The surface this minibinder covers on its target, an antirepressor protein C-terminal domain-containing protein from Serratia, consists of an exposed loop flanked by a helix and a short strand. The loop offers hydrophobic side chains and free backbone groups, while the helix and strand present arginine and tyrosine.

Target sequence: MANKSEVPKDSADLPSLSEDCDRLRNLSDVGDSFGYGRTRFYQWCRGRGFLTLMNAPSAEMISAGYMVTTLSENGYSRVYVTEEGFNFVGDAFREDIQKRMVKL

Starting binder sequence: SEDEERLMAFLNEVSSMDEARRRLQNEFGFSKDDANAIIGVLEQNMRDMREKPDMEMDELNALYARKMRRVLRGVLRRMAAAGRRPRAQ

The two are predicted to dock like this:
């Protein structure tokens, strides 16, 4: 059975997929889910070590299965967050927000 | 080149500009001016993130990967012209 409608053709192989990894989220959409705009969310991710200065997933995020990259048909790399990654980043985000509220 | 790829790998591992600036000079042996040229690409990327909201992040990331490689080739050519290579990490 062909899965062409669900996966971009410009990817030679997707990363190892699990049922949770089939729900890949664009990193900007993750920020939107937490109420952060793109610039603030990417800056927070870099400060947490989830992204490098080049806005690529850190080695830890890739090896843990929290983030993946793919190439678009246009040749641009794309950063996606797995289902496990969404939960991990969300837990970290909520923890940091609580700390900031306590500081008030 | 091998040096270019090693520097790209380093830049994809570091998350602090102060650390990156220090290590480019102290560990790789770049001059202050060449390290600042590399850091300038990172700074421009962050400015464009803020100032070009209509450009998708994947396109911006691809653009700045290309810009970084161009600057790295330039600094590597200058280092080679002085008879030097970046130190191994």
């Amino acid at each position: 059975m062909a899965n062409k409608s669900e996966v971009p053709k410009d990817s030679a192989d997707l990363p190892s997929l699990s049922e949770d990894c089939d729900r890949l989220r664009n990193l900007s959409d993750v920020g939107d889910s937490f109420g952060y705009g793109r610039t603030r969310f990417y800056q927070w991710c870099r400060g947490r070590g989830f992204l490098t200065l080049m806005n690529a997933p850190s080695a830890e995020m890739i090896s843990a299965g929290y983030m993946v990259t793919t190439l678009s048909e246009n040749g641009y790399s794309r950063v996606y967050v797995t289902e496990e990654g969404f939960n991990f980043v969300g837990d970290a985000f909520r923890e940091d927000i609580q700390k900031r509220m306590v500081k008030l | 080149s091998e040096d270019e790829e090693r520097l790209m790998a380093f830049l994809n591992e570091v998350s602090s500009m102060d650390e990156a600036r220090r290590r480019l000079q102290n560990e790789f042996g770049f001059s202050k001016d060449d390290a600042n040229a590399i850091i300038g690409v990172l700074e421009q990327n962050m400015r464009d993130m803020r100032e070009k909201p209509d450009m998708e992040m994947d396109e911006l990331n691809a653009l700045y990967a290309r810009k970084m490689r161009r600057v790295l080739r330039g600094v590597l050519r200058r280092m080679a012209a002085a008879g030097r290579r970046p130190r191994a990490q």

All structures and binding outcomes here are computational estimates, and none has been measured. Initially, the binder's first three helices and its Val14 meet the target loop at Thr52, Leu53 and Met54. Its third and fourth helices and their connecting loop reach target Arg38, Tyr42, Arg46, Tyr76 and Arg78. Each trial makes substitutions in the best binder so far, the incumbent, and is compared with it.

In the first trial, A62I is predicted to be tolerated, with binding about unchanged. In the binder's fourth helix, Ala62 rests against target Tyr76, whereas isoleucine meets neighbouring Ser77. The larger side chain seems merely to exchange contacts, and the starting design remains the incumbent.

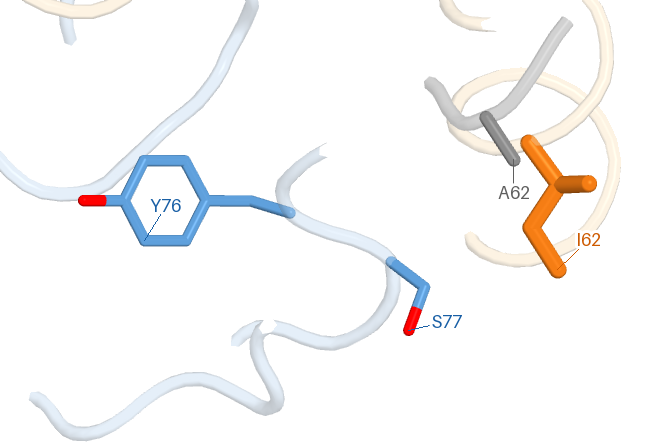
A62I near target Tyr76 and Ser77, with the old side chain gray, the new one orange and target residues blue. Each close-up shows one of several predicted models, with close polar atoms joined by dashes; the text goes by what most predictions agree on, which may be fewer bonds.

N12V/R66I is predicted to bind worse. Asn12, in the binder's first helix, lies against target Met54 and hydrogen-bonds through its backbone to target Thr52, while binder Arg66 has no lasting contact. The variant cannot be placed reliably. Valine, branched close to the backbone, may suit position 12 poorly, but the two effects cannot be separated.

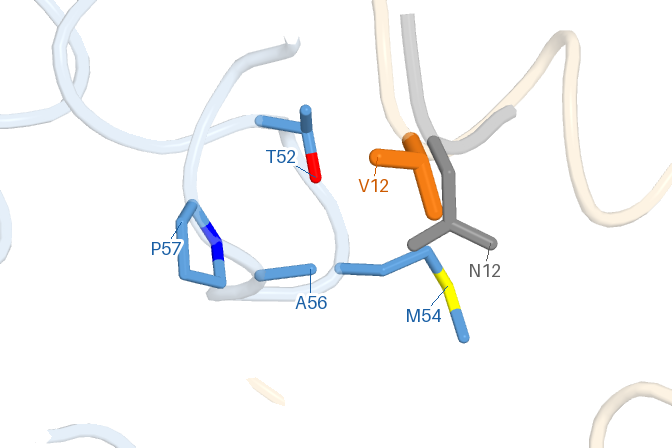
N12V overlaid on the earlier pose, with target Thr52, Met54, Ala56 and Pro57.

L11E underperforms in silico. Leu11, in the binder's first helix, only grazes target Thr52 and Met54, yet glutamate leaves the binding geometry uncertain. A charge is plausibly unwelcome beside the nonpolar methionine.

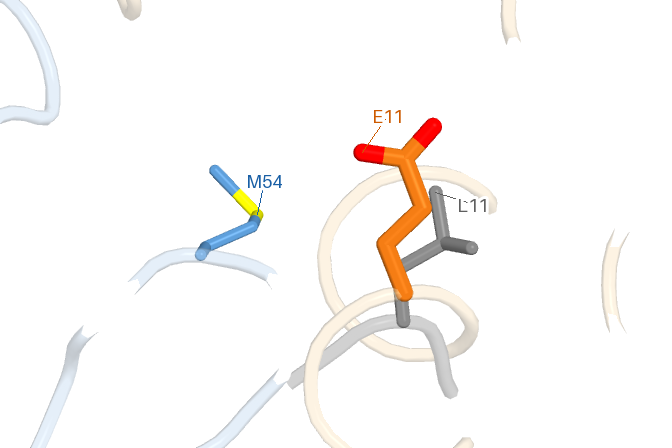
L11E beside target Met54.

N45H/M46I is predicted to be severely damaging and yields no dependable pose. In the binder's third helix, Asn45 brushes target Asn55, and Met46 lies against target Arg46 and Leu53. Isoleucine lacks methionine's flexible reach, which may matter here, although the histidine could also be responsible.

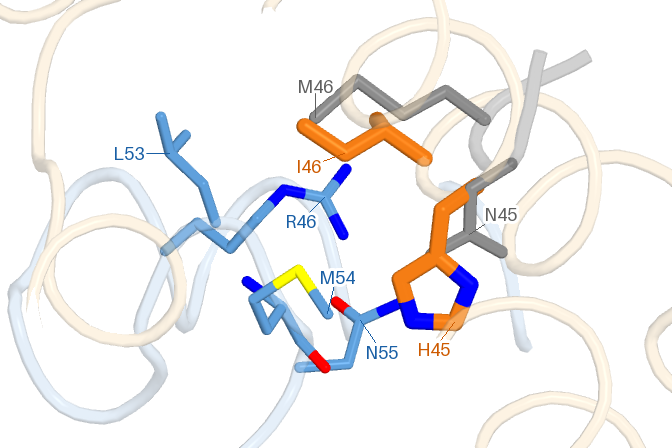
N45H/M46I overlaid on the earlier pose, with target Arg46, Leu53, Met54 and Asn55.

E59D is predicted to weaken binding. Neither acid at this fourth-helix position holds a steady contact with the target, but binder Asn12 loses its packing against target Met54. The effect appears indirect, perhaps reflecting aspartate's lower helix propensity.

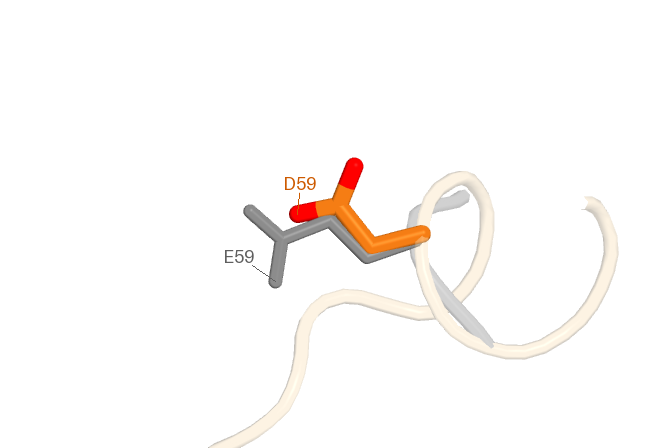
E59D, with the old binder overlaid on the new pose and no target residue close enough to draw.

L11Q is less likely to bind, by the model. Glutamine replaces the binder leucine's light touch on target Thr52 and Met54, and the pose again becomes uncertain. Since a neutral amide shares glutamate's outcome, lost hydrophobicity is a better explanation than charge alone.

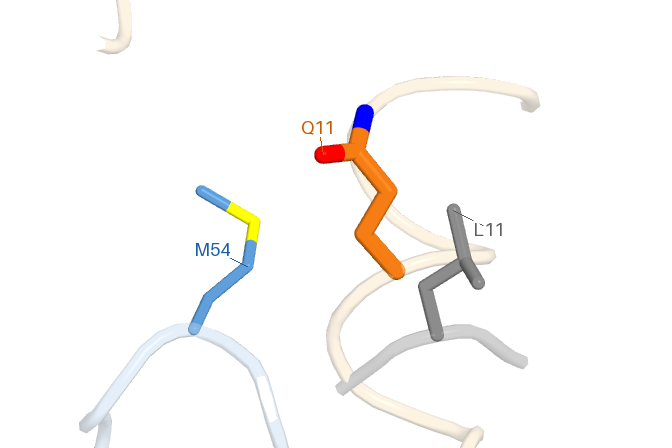
L11Q beside target Met54.

L11P/M49V is predicted to bind far worse, with no reliable placement. Proline removes the same leucine and may distort the binder's first helix. Valine shortens third-helix Met49, which leans on target Tyr42 and makes a backbone hydrogen bond to target Arg38. Either change could account for the loss.

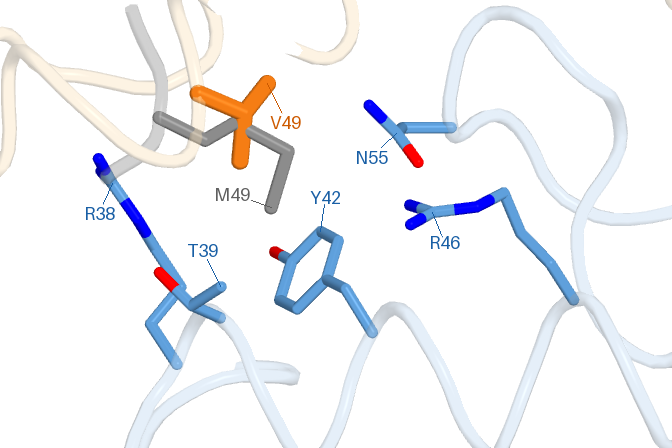
M49V among target Arg38, Thr39, Tyr42, Arg46 and Asn55.

E59R/R66P is predicted to be tolerated, leaving the incumbent in place. Neither fourth-helix position engages the target steadily, before or after. Elsewhere, binder Leu11 gains packing against target Met54, and binder Ser15 a hydrogen bond to the backbone of target Leu51, without net benefit. Position 59 evidently need not be acidic, at least alongside Pro66.

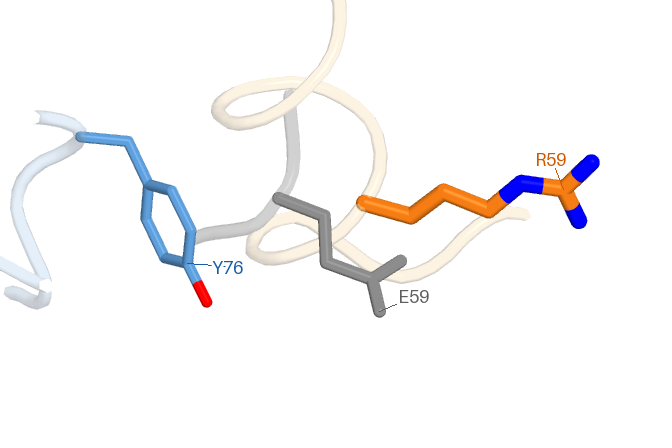
E59R with target Tyr76.

L42R is predicted to weaken binding greatly. From the binder's third helix, Leu42 covers target Leu53 and Met54, whereas the arginine variant has no trustworthy pose. Burying a charge against these hydrophobic residues is probably costly, and the positive charge of target Arg46 nearby may add to the penalty.

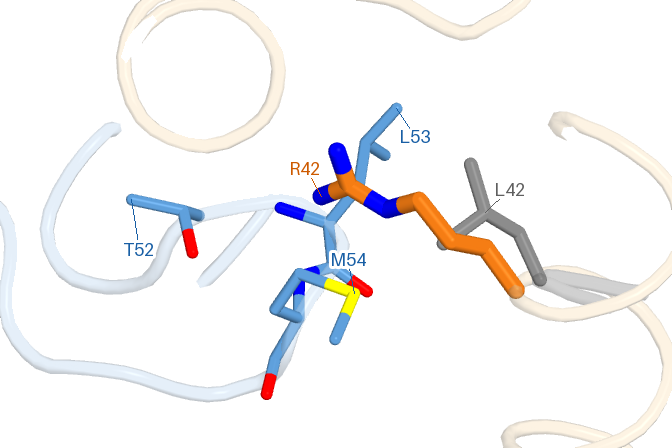
L42R overlaid on the earlier pose, with target Thr52, Leu53 and Met54.

D48N/M49I underperforms by a wide margin in silico and cannot be positioned with confidence. It neutralises binder Asp48, which skims target Arg38, and replaces the binder methionine lying against target Tyr42. Both branched replacements of Met49 thus accompany large losses, suggesting a need for a long, flexible side chain, though neither is tested alone.

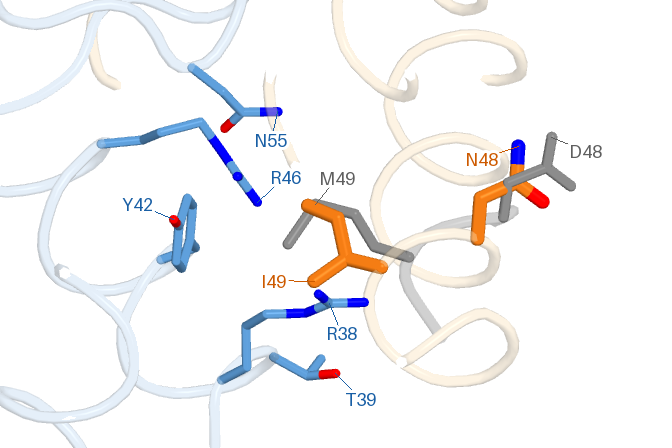
D48N/M49I among target Arg38, Thr39, Tyr42, Arg46 and Asn55.

E13Y/A35V is predicted to be advantageous and becomes the incumbent. Glu13, in the binder's first helix, hardly reaches target Thr52, whereas the tyrosine ring settles against target Ala56. Position 35, in the third helix, stays clear of the interface. Binder Met49 and Tyr64 gain packing against target Arg38 and Met54 respectively, while binder Asn12 loses it with Met54 and binder Leu42 with target Leu53. The ring's nonpolar contact is a plausible cause, but valine may contribute.

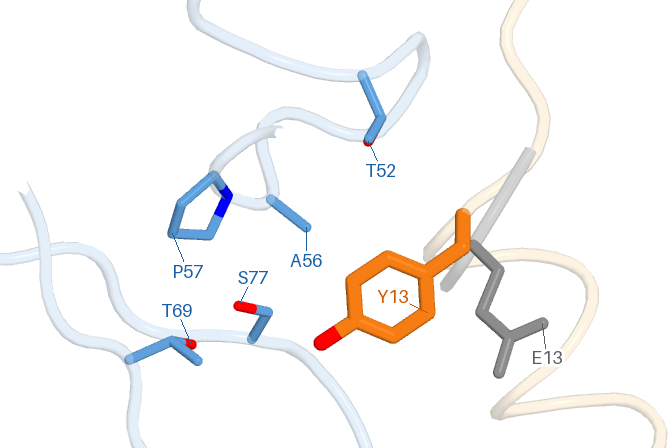
E13Y, with the old binder overlaid on the new pose, near target Thr52, Ala56 and Pro57.

N12H is predicted to bind much worse than this new incumbent. Histidine keeps the backbone hydrogen bond to target Thr52 and touches target Ala56, but forfeits the bond Asn12 now makes to the backbone of target Gly75. Contacts also rearrange between the binder's fourth helix and target Asn74, Tyr76 and Ser77. As the earlier valine also hints, this site seems to suit asparagine's compact amide.

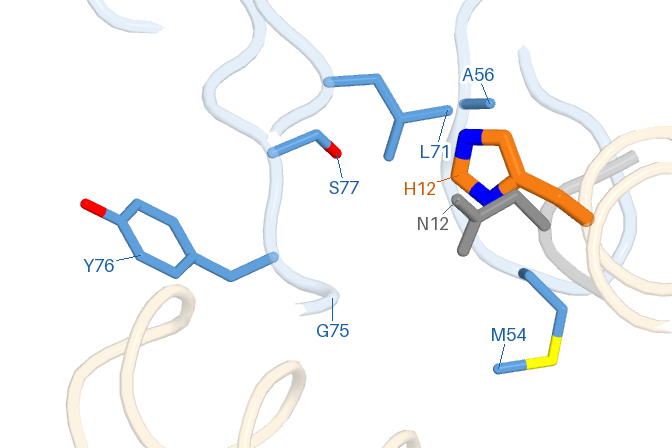
N12H among target Met54, Ala56, Gly75 and Tyr76.

Y13R is predicted to be strongly damaging. The binder tyrosine's contact with target Ala56 disappears, and arginine only glances off target Thr52, as glutamate did. With neither charged residue engaging Ala56, the position appears to favor an uncharged ring.

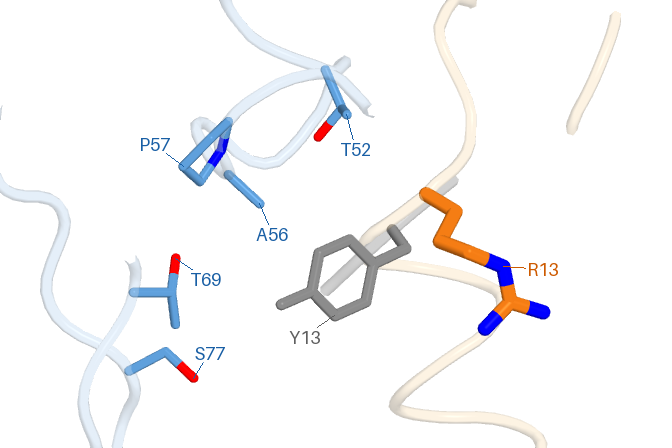
Y13R near target Thr52, Ala56 and Pro57.

D58N/L60E is far less likely to bind, by the model. In the binder's fourth helix, Asp58 forms a salt bridge with target Arg78 and a backbone hydrogen bond to target Tyr76; asparagine merely rests against Arg78. Glutamate at 60 gives up leucine's faint contact with target Arg38. Some contacts form elsewhere, but binder Asn12, Tyr13 and Met49 lose theirs with target Gly75, Ala56 and Arg38 respectively. The missing charge pair is a likely contributor, though it is not isolated.

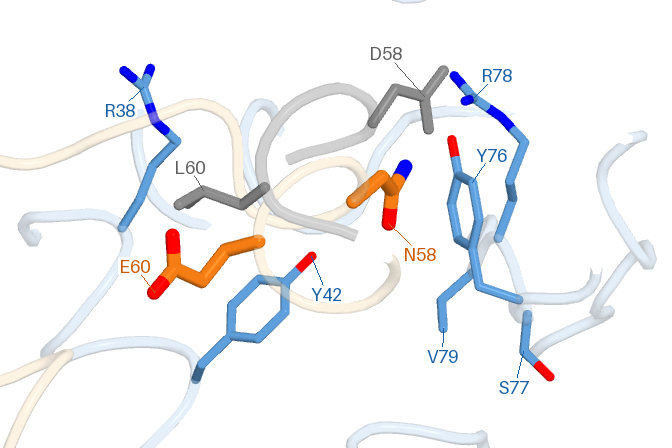
D58N/L60E with target Arg38, Tyr42, Tyr76 and Arg78.

M17T outperforms the incumbent in silico and replaces it. Met17, in the binder's second helix, presses on target Leu53, which the shorter threonine scarcely reaches, and the pose shifts. Binder Leu11 and Asn12 now lie against target Met54, and binder Ser15 hydrogen-bonds to the backbone of target Leu51. In exchange, binder Asn12, Tyr13 and Leu42 release target Gly75, Ala56 and Met54 respectively. Removing bulk may let the binder seat better along the loop, although similar new contacts brought no benefit with E59R/R66P.

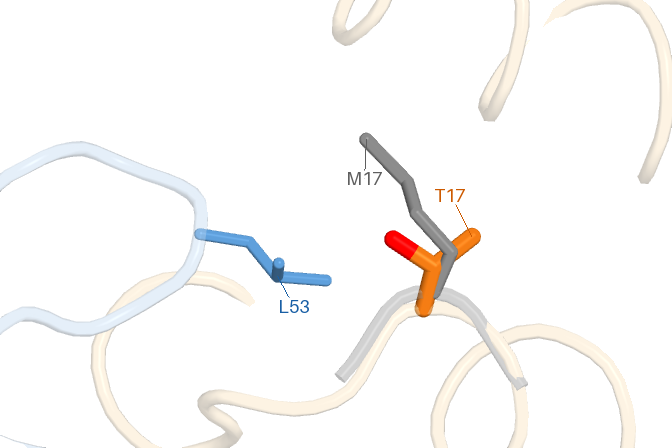
M17T, with the old binder overlaid on the new pose, beside target Leu53.

L42F is predicted to strengthen binding and is carried forward. In the incumbent, binder Leu42 contacts target Leu53; phenylalanine retains this contact and extends to target Arg46. Binder Met49 gains packing against target Arg38, while binder Asn45 loses a hydrogen bond to target Arg46. An aromatic face can suit both a leucine and an arginine side chain, and it keeps the hydrophobic character that L42R removed.

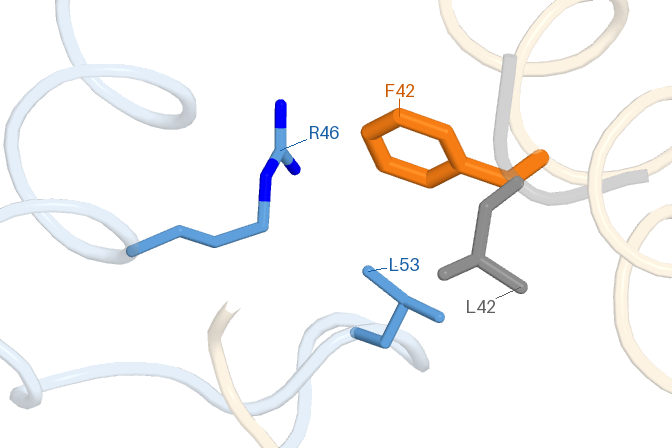
L42F with target Arg46 and Leu53.

The best design overall therefore carries E13Y/M17T/A35V/L42F. It is predicted to bind far better than the starting design, with a confidently modelled interface.

Final binder sequence: SEDEERLMAFLNYVSSTDEARRRLQNEFGFSKDDVNAIIGVFEQNMRDMREKPDMEMDELNALYARKMRRVLRGVLRRMAAAGRRPRAQ

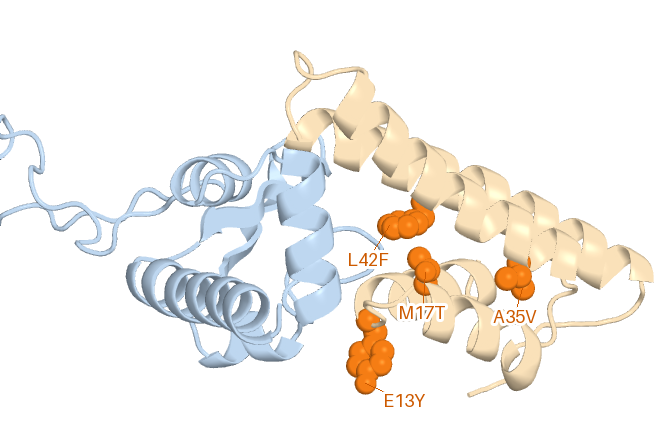
The final complex, with the target pale blue, the binder pale orange and side chains that differ from the start as orange spheres.

The predictions favor a binder that surrounds target Leu53 and Met54 with nonpolar surface, supplied here by Leu11, Val14, Phe42, Tyr64 and Met68, with an aromatic ring at 42 also reaching target Arg46. Hydrogen bonds appear to hold this loop in register: binder Asn12 to target Thr52, binder Ser15 to target Leu51, binder Val14 and Tyr64 to target Leu53, and binder Asn45 and Asn61 to target Asn55. On the target helix, the model favors flexible methionines at binder positions 49 and 57 against Arg38 and Tyr42, with the backbone of binder residues 49, 52 and 55 holding Arg38. On the strand, it favors an acidic residue at binder position 58 opposite target Arg78.

Binder position 17 does better with threonine than methionine, and tyrosine is preferred at 13, although its contact with target Ala56 does not persist in the final pose. The predictions argue against polar or charged residues at 11, arginine at 13 or 42, histidine at 12 and aspartate at 59. More tentatively, since the evidence comes from paired substitutions, they discourage valine at 12, β-branched residues at 46 and 49, and neutralising Asp58.